Q: The target is a TraR/DksA family transcriptional regulator, with this sequence: MKPEELQKFRELLLKEKRRIWKSLMRIKKVEQKIGDSWQEPKDLEDWAQVSFDEFFKLQVANHELQIVREIDEALKRIEQGKYGLCERCGNLIERERLKLLPWTRLCSKCARLIGG

The starting minibinder is: MSKKKKRKRKILKFYIKETKGDIKFQKDVLSYLGEDEKEQREFIKDSIKVHKRLLKKFKKALKKV

Structure prediction before any mutation:
Amino acid sequence: MKPEELQKFRELLLKEKRRIWKSLMRIKKVEQKIGDSWQEPKDLEDWAQVSFDEFFKLQVANHELQIVREIDEALKRIEQGKYGLCERCGNLIERERLKLLPWTRLCSKCARLIGG
Amino acid sequence: MSKKKKRKRKILKFYIKETKGDIKFQKDVLSYLGEDEKEQREFIKDSIKVHKRLLKKFKKALKKV
């Protein structure tokens, strides 16, 4: 991959990281409210339904943190000269795929094979 | 044990497992953040506190079932 392309993808990764962190900071009050207001249901029969909605909101934030981690690992691959190579088959990852998912480790073919 | 109690136990065990994994993951993220990422570190520290509080509540609820 040419140096100009690597710099473009580095900038895209950093932009996505900043966007995700900004989104996470906005939900900080939602997490605090869940932690402060969560109460064990008085009735054992209602337990699963009440807790499910609050648990789901926490899982959304954790999913975005997982993407941040993948972005950081992609930035490391740029530094290591490994960026843009499919980790499963060794082929070049499609440029259009990298533009949409700059943190991806797999080409579209390999991603379909593992369900990702 | 009633059908609803068995279901509640399964849900609580799932929440406990996932919350433990979330805490471990968030501690790893915290260790990876640089010195200049102060707001990000504070977010993760607060999130870990919330998850630890919920984990304690989930464990306590499981013992009552």

A: All structures and binding effects discussed here are computed predictions, not measurements.

Q: What does F14M, in the binder's first helix, do?

A: It leaves predicted binding about the same. F14 only grazes the target's F55, so there may be little to lose by replacing its ring. The candidate's pose is uncertain, and the starting design remains the template.

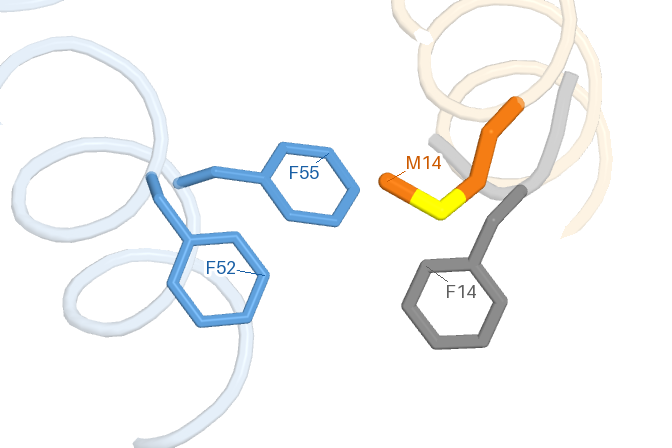
F14M near target F52 and F55, with the old side chain gray, the new one orange and target residues blue. These views use one predicted model apiece and draw its polar contacts as dashes; only those that persist from model to model count as bonds in the text.

Q: How about D22E, E37K and F43K together?

A: This candidate is less likely to bind, by the model. In the template, D22 hydrogen-bonds to target Q59 and N62, loop residue E37 forms a salt bridge with target K17, and second-helix F43 lies against target W21, L24, M25, K28 and L65. Reversing a paired charge or putting lysine in a largely hydrophobic patch could each be costly, but no reliable pose shows which matters.

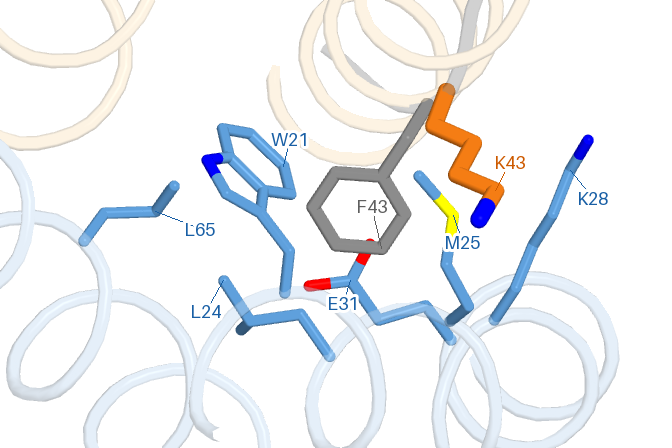
F43K, overlaid on the template's pose, with target W21, L24, M25, K28 and L65.

Q: And E39D, in the second helix?

A: Predicted binding hardly moves. Both acids just brush the target's M25, so shortening the side chain probably disturbs little.

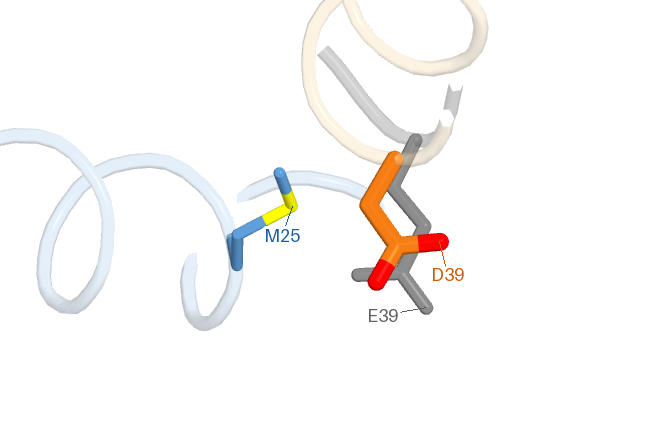
E39D beside target M25.

Q: What happens with E18L, F58Y and A61Y?

A: The candidate is about as likely to bind, by the model. Binder position 18 keeps touching target F55. In the second helix, position 58 moves from target W38 to W47 and S51, and position 61 from E40 to W47. The binder gains packing through H51 and V65 but loses contacts through K8, S47 and R53, so the changes may cancel.

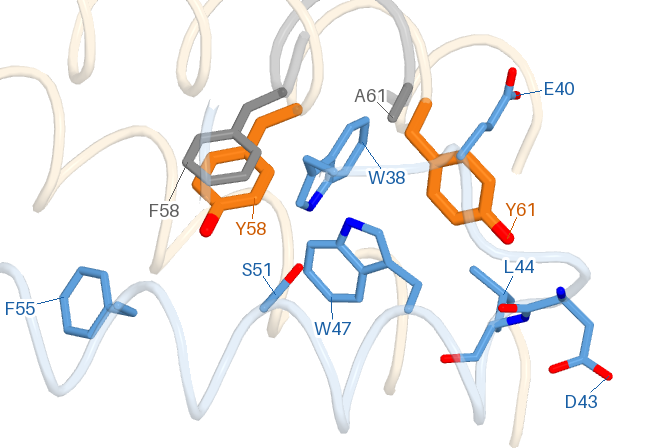
A61Y and F58Y with target W38, E40, W47 and S51.

Q: What about K57F?

A: It makes no real difference to predicted binding. The template's K57 rests on target W38 and hydrogen-bonds to its backbone. Phenylalanine's side chain cannot make that bond, and the pose is too uncertain to show whether its ring compensates.

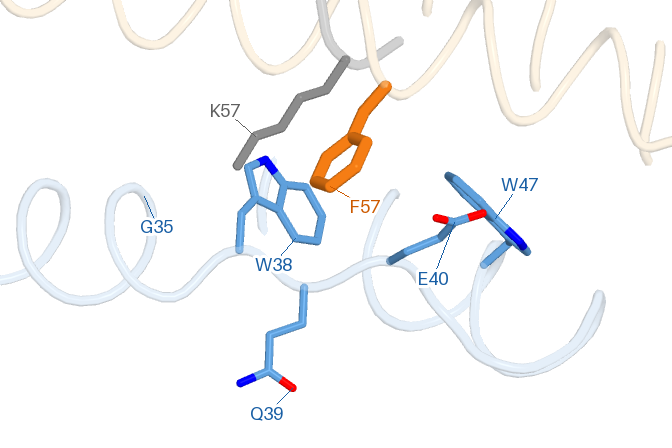
K57F near target W38, E40 and W47.

Q: And Y15L with K57Y?

A: Again the prediction is level with the template. First-helix Y15 touches target S51 and F55 and hydrogen-bonds to the backbone of F52. Leucine lacks its ring and hydroxyl, while tyrosine replaces the lysine next to target W38. With no dependable pose, the even result goes unexplained.

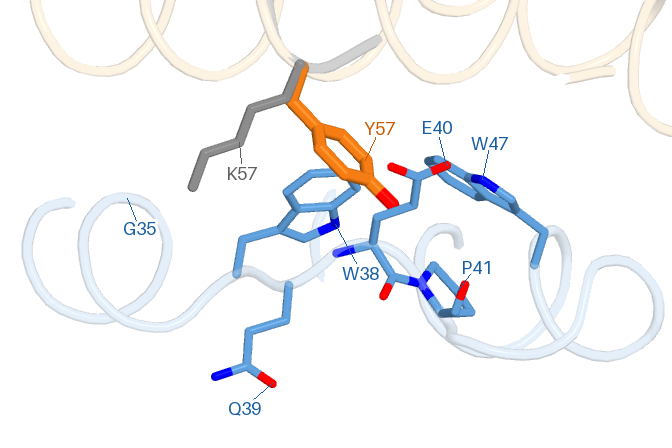
K57Y, overlaid on the template's pose, near target W38, E40 and W47.

Q: What comes of F14W and L54Y?

A: The candidate is neither a better nor a poorer predicted binder. Both substitutions add bulk, one at the edge of target F55 and the other where second-helix L54 meets target W38. The model cannot place this candidate with confidence.

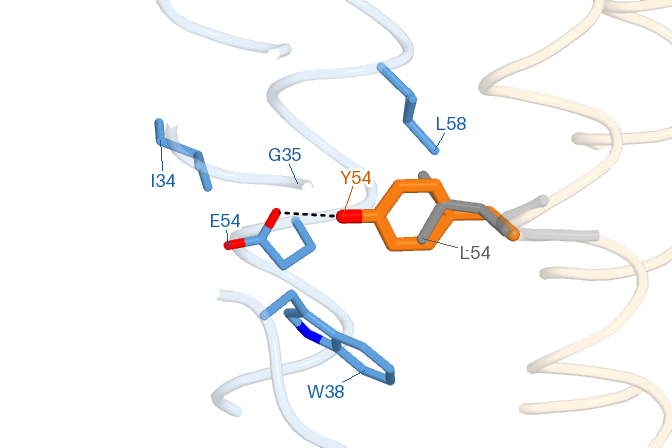
L54Y near target I34, W38 and L58.

Q: How does the combination of D22E, L54R and F58L fare?

A: It is predicted to impair binding. The binder's L54 and F58 both lie against target W38, and the substitutions bring a charge to one and remove the ring from the other. D22E lengthens the partner of target Q59 and N62. It appears in both poorer candidates so far, but never alone, and this pose is also unreliable.

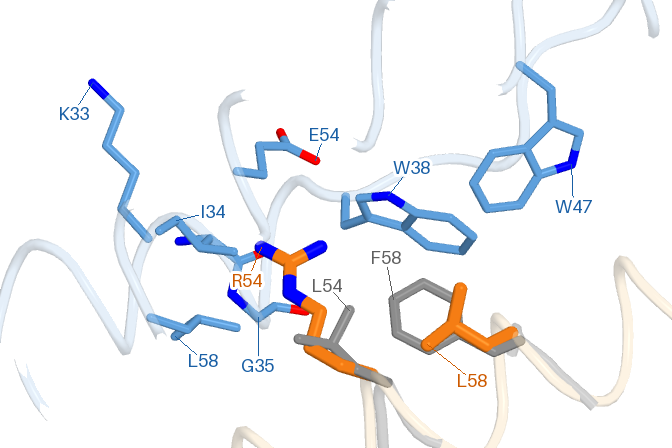
L54R and F58L, overlaid on the template's pose, near target W38, W47 and L58.

Q: What about I44V, S47L and K57N, all in the second helix?

A: This is a far better predicted binder, and it becomes the template. Binder position 47 trades a hydrogen bond with target E31 for hydrophobic packing on target A61. V44 only skims target W21 and L65, where isoleucine packed, and N57 still touches W38 without the backbone bond. Binder H51 gains contact with target L58, while Q26 loses L65. The helix may settle better against the target's nonpolar face, though the credit cannot be divided among the substitutions.

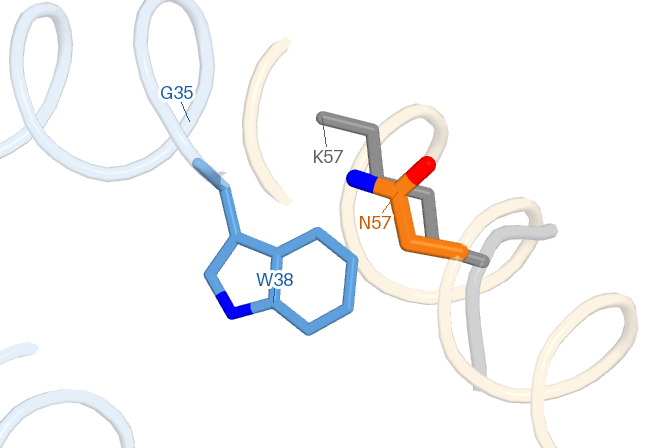
K57N with target G35 and W38.

Q: What does K8L do in the first helix?

A: It is predicted to improve binding and is carried forward. The binder's lysine and its replacement both touch target L44. Leucine is plausibly the better match, offering a branched hydrophobic surface with no charge to keep solvated.

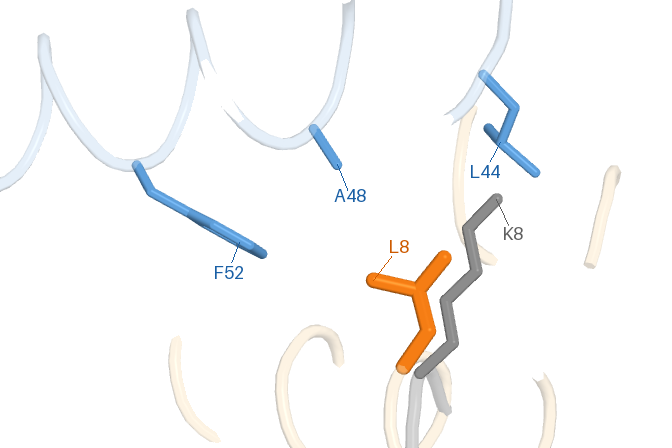
K8L, with the earlier binder overlaid on the new pose, near target L44, A48 and F52.

Q: And L8Q, E18D and V65N?

A: The result is a poorer predicted binder. Q8 still reaches target L44 and D18 still meets F55, but the binder's last residue loses its steady contact with L44 on becoming asparagine. Surrounding that leucine with polar amides is a likely cost, although E18D could contribute.

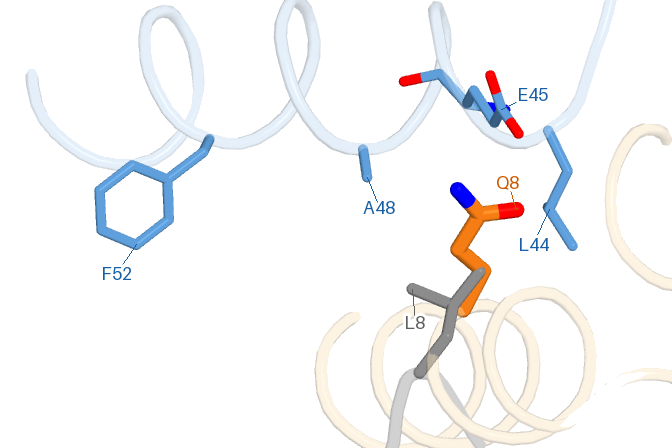
L8Q near target L44, E45, A48 and F52.

Q: What follows from Q26V with K64M?

A: The candidate is more likely to bind, by the model, and takes over as the template. Near the end of the second helix, K64 has no steady partner, whereas methionine lies against target L44 and W47. First-helix V26 gives up glutamine's hydrogen bond to target N62. Elsewhere, binder V44 gains packing on W21, K60 reaches W47 and R53 pairs with target E54, while D22 loses N62 and K4 loses E45. The added hydrophobic contact may outweigh the polar losses, but neither substitution is tested alone.

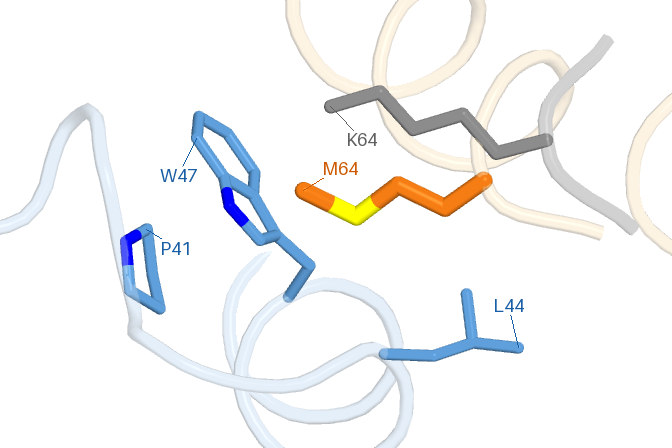
K64M with target P41, L44 and W47.

Q: What about E37D, in the loop?

A: Predicted binding is essentially unchanged. The shorter acid loses the salt bridge to target K17, while binder K60 gains one with target E40. Either these offset each other or the loop's bridge matters little.

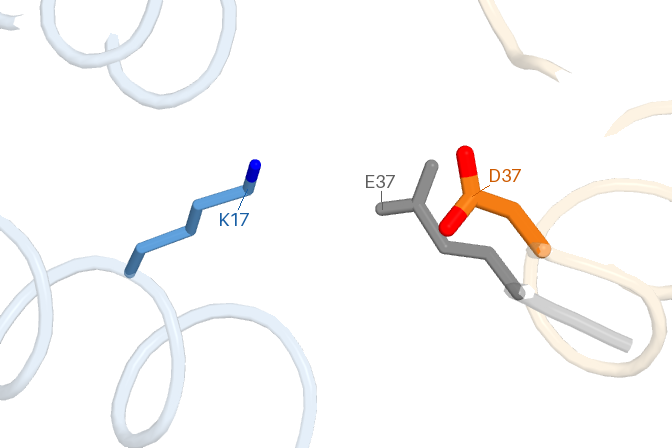
E37D near target K17.

Q: And G21K, in the first helix?

A: The model sees no clear effect on binding. Neither glycine nor lysine makes steady contact with the target here, and new packing between binder E39 and target M25 brings no evident benefit.

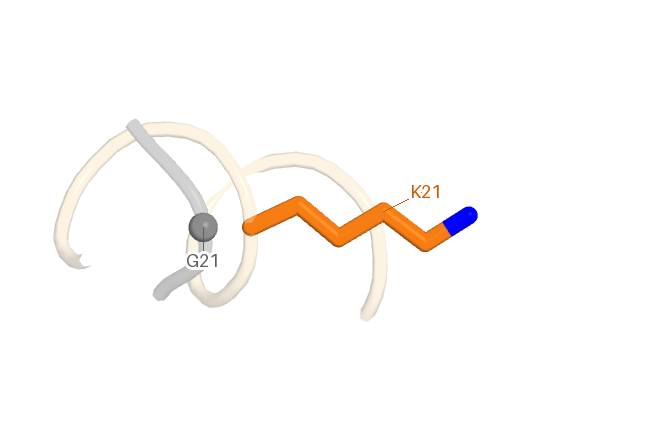
G21K, with no target residue close enough to be drawn.

Q: How do T19F, H51V and M64T fare together?

A: They are predicted to impair binding severely. First-helix F19 packs on target F55 and L58, where threonine only grazed F55. However, V51 keeps L58 without histidine's hydrogen bond to target N62, and T64 loses methionine's hold on L44 and W47. Binder I11 and L12 also leave target F52 as first-helix contacts shift toward W47 and S51. The lost contacts, crowding by the new ring, or both could be responsible.

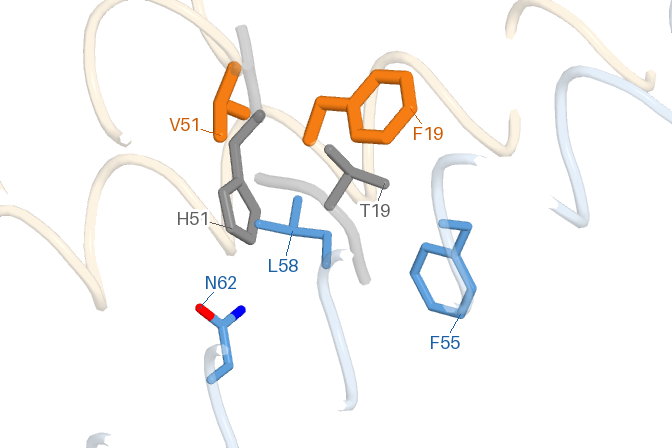
H51V and T19F with target F55, L58 and N62.

Q: What about L8K, E18A and N57F?

A: This candidate is about as likely to bind as the template, by the model. K8 makes only glancing contact with target L44, and A18 still touches F55. F57 keeps the contact that asparagine now makes with target W47 and adds V50. Since leucine was favored over lysine at position 8 earlier, the other substitutions may be making up for its loss.

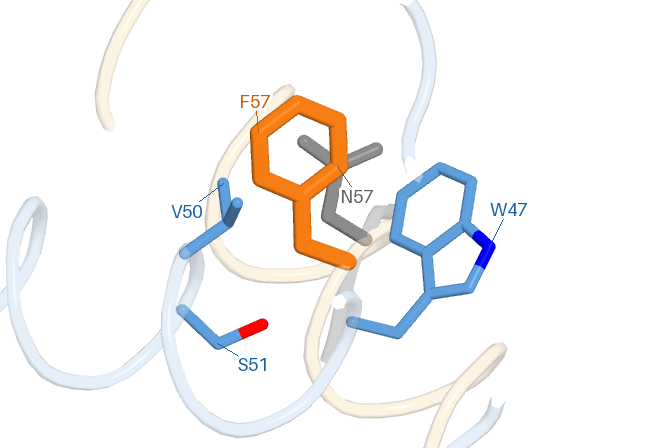
N57F with target W47, V50 and S51.

Q: And G21K combined with V50A?

A: Predicted binding stays much the same. Binder K21 again has no steady partner, and second-helix A50 touches target L58 as valine did. Binder L54 also reaches L58 and K60 pairs with target E40, while E37 and V44 lose their contacts with target K17 and W21.

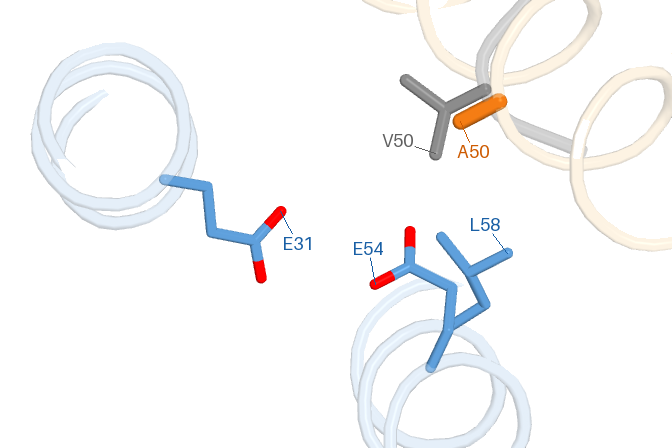
V50A near target E31, E54 and L58.

Q: What does V50A do alone?

A: It too leaves the prediction level. Alanine keeps contact with target L58, and binder L54 again joins in, perhaps covering for the smaller side chain.

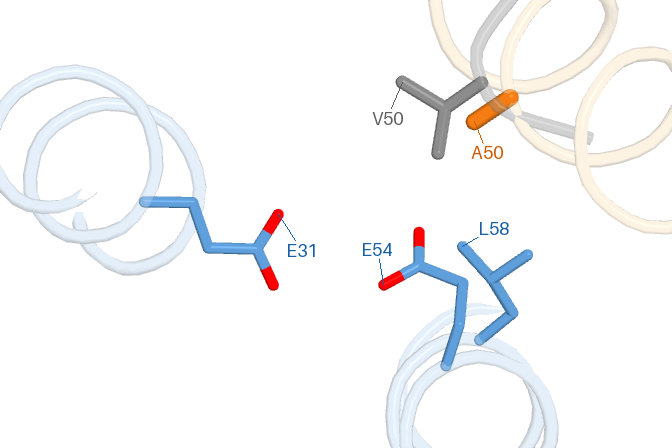
V50A as a single substitution, with target E31, E54 and L58.

Q: What about H51E with F58T?

A: The candidate is much less likely to bind, by the model. E51 preserves the packing on target L58 and the hydrogen bond to N62, though it adds a negative charge. The template's F58 now spans target S51, F52 and F55, whereas threonine merely brushes S51. Binder L12, V44 and L54 also lose contacts. Removing the ring from this aromatic cluster seems the likelier cause, but H51E cannot be cleared.

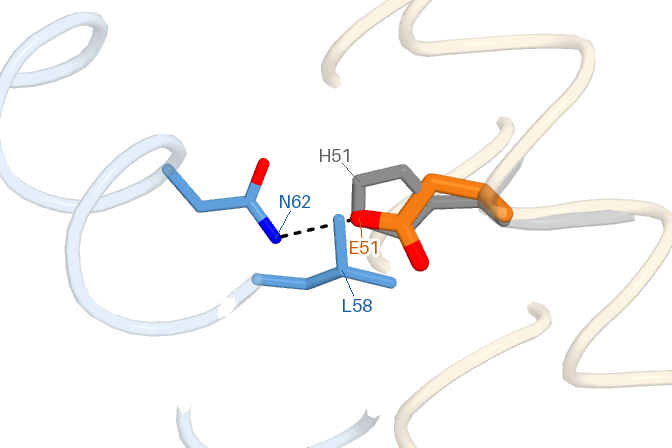
H51E with target L58 and N62.

Q: Which design is best overall?

A: The template carrying K8L, Q26V, I44V, S47L, K57N and K64M is a far better predicted binder than the start, and its interface is modeled with confidence. Its sequence is: MSKKKKRLRKILKFYIKETKGDIKFVKDVLSYLGEDEKEQREFVKDLIKVHKRLLKNFKKALKMV

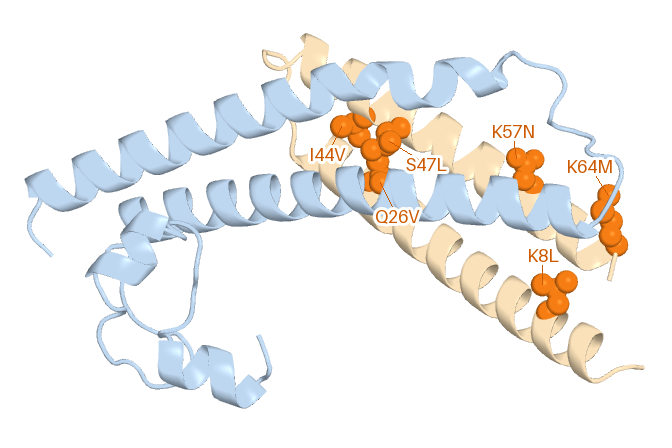
The final complex, with the target pale blue, the binder pale orange and the side chains that differ from the start as orange spheres.

Q: What does this target want from a binder?

A: The predictions favor hydrophobic coverage along its helices. Binder L8, M64 and V65 gather around target L44, with M64 also on W47. Aromatic Y15 and F58 meet target F52 and F55, supported by I11 and L12 on F52. Farther along, binder F43 covers the patch around target W21, L24 and M25, F25 lies on L65, and L47 meets A61. Only leucine at position 8 is shown to help by itself in the model, so the other preferences are inferred from contacts and combined substitutions.

Polar contacts complete the modeled interface: binder D22 with target Q59, H51 with N62, D28 with R69, and R53 with E54. Both candidates that replace H51 fare far worse, as a prediction and alongside other substitutions, so keeping histidine is prudent. Binder positions 21 and 50 tolerate the changes tried, as does shortening the acid at 37.

The predictions argue against polar residues around target L44, a charge in place of binder F43, and a small polar side chain in place of F58. Extra aromatic bulk brings no clear gain, so they favor nonpolar side chains that fit the existing patches.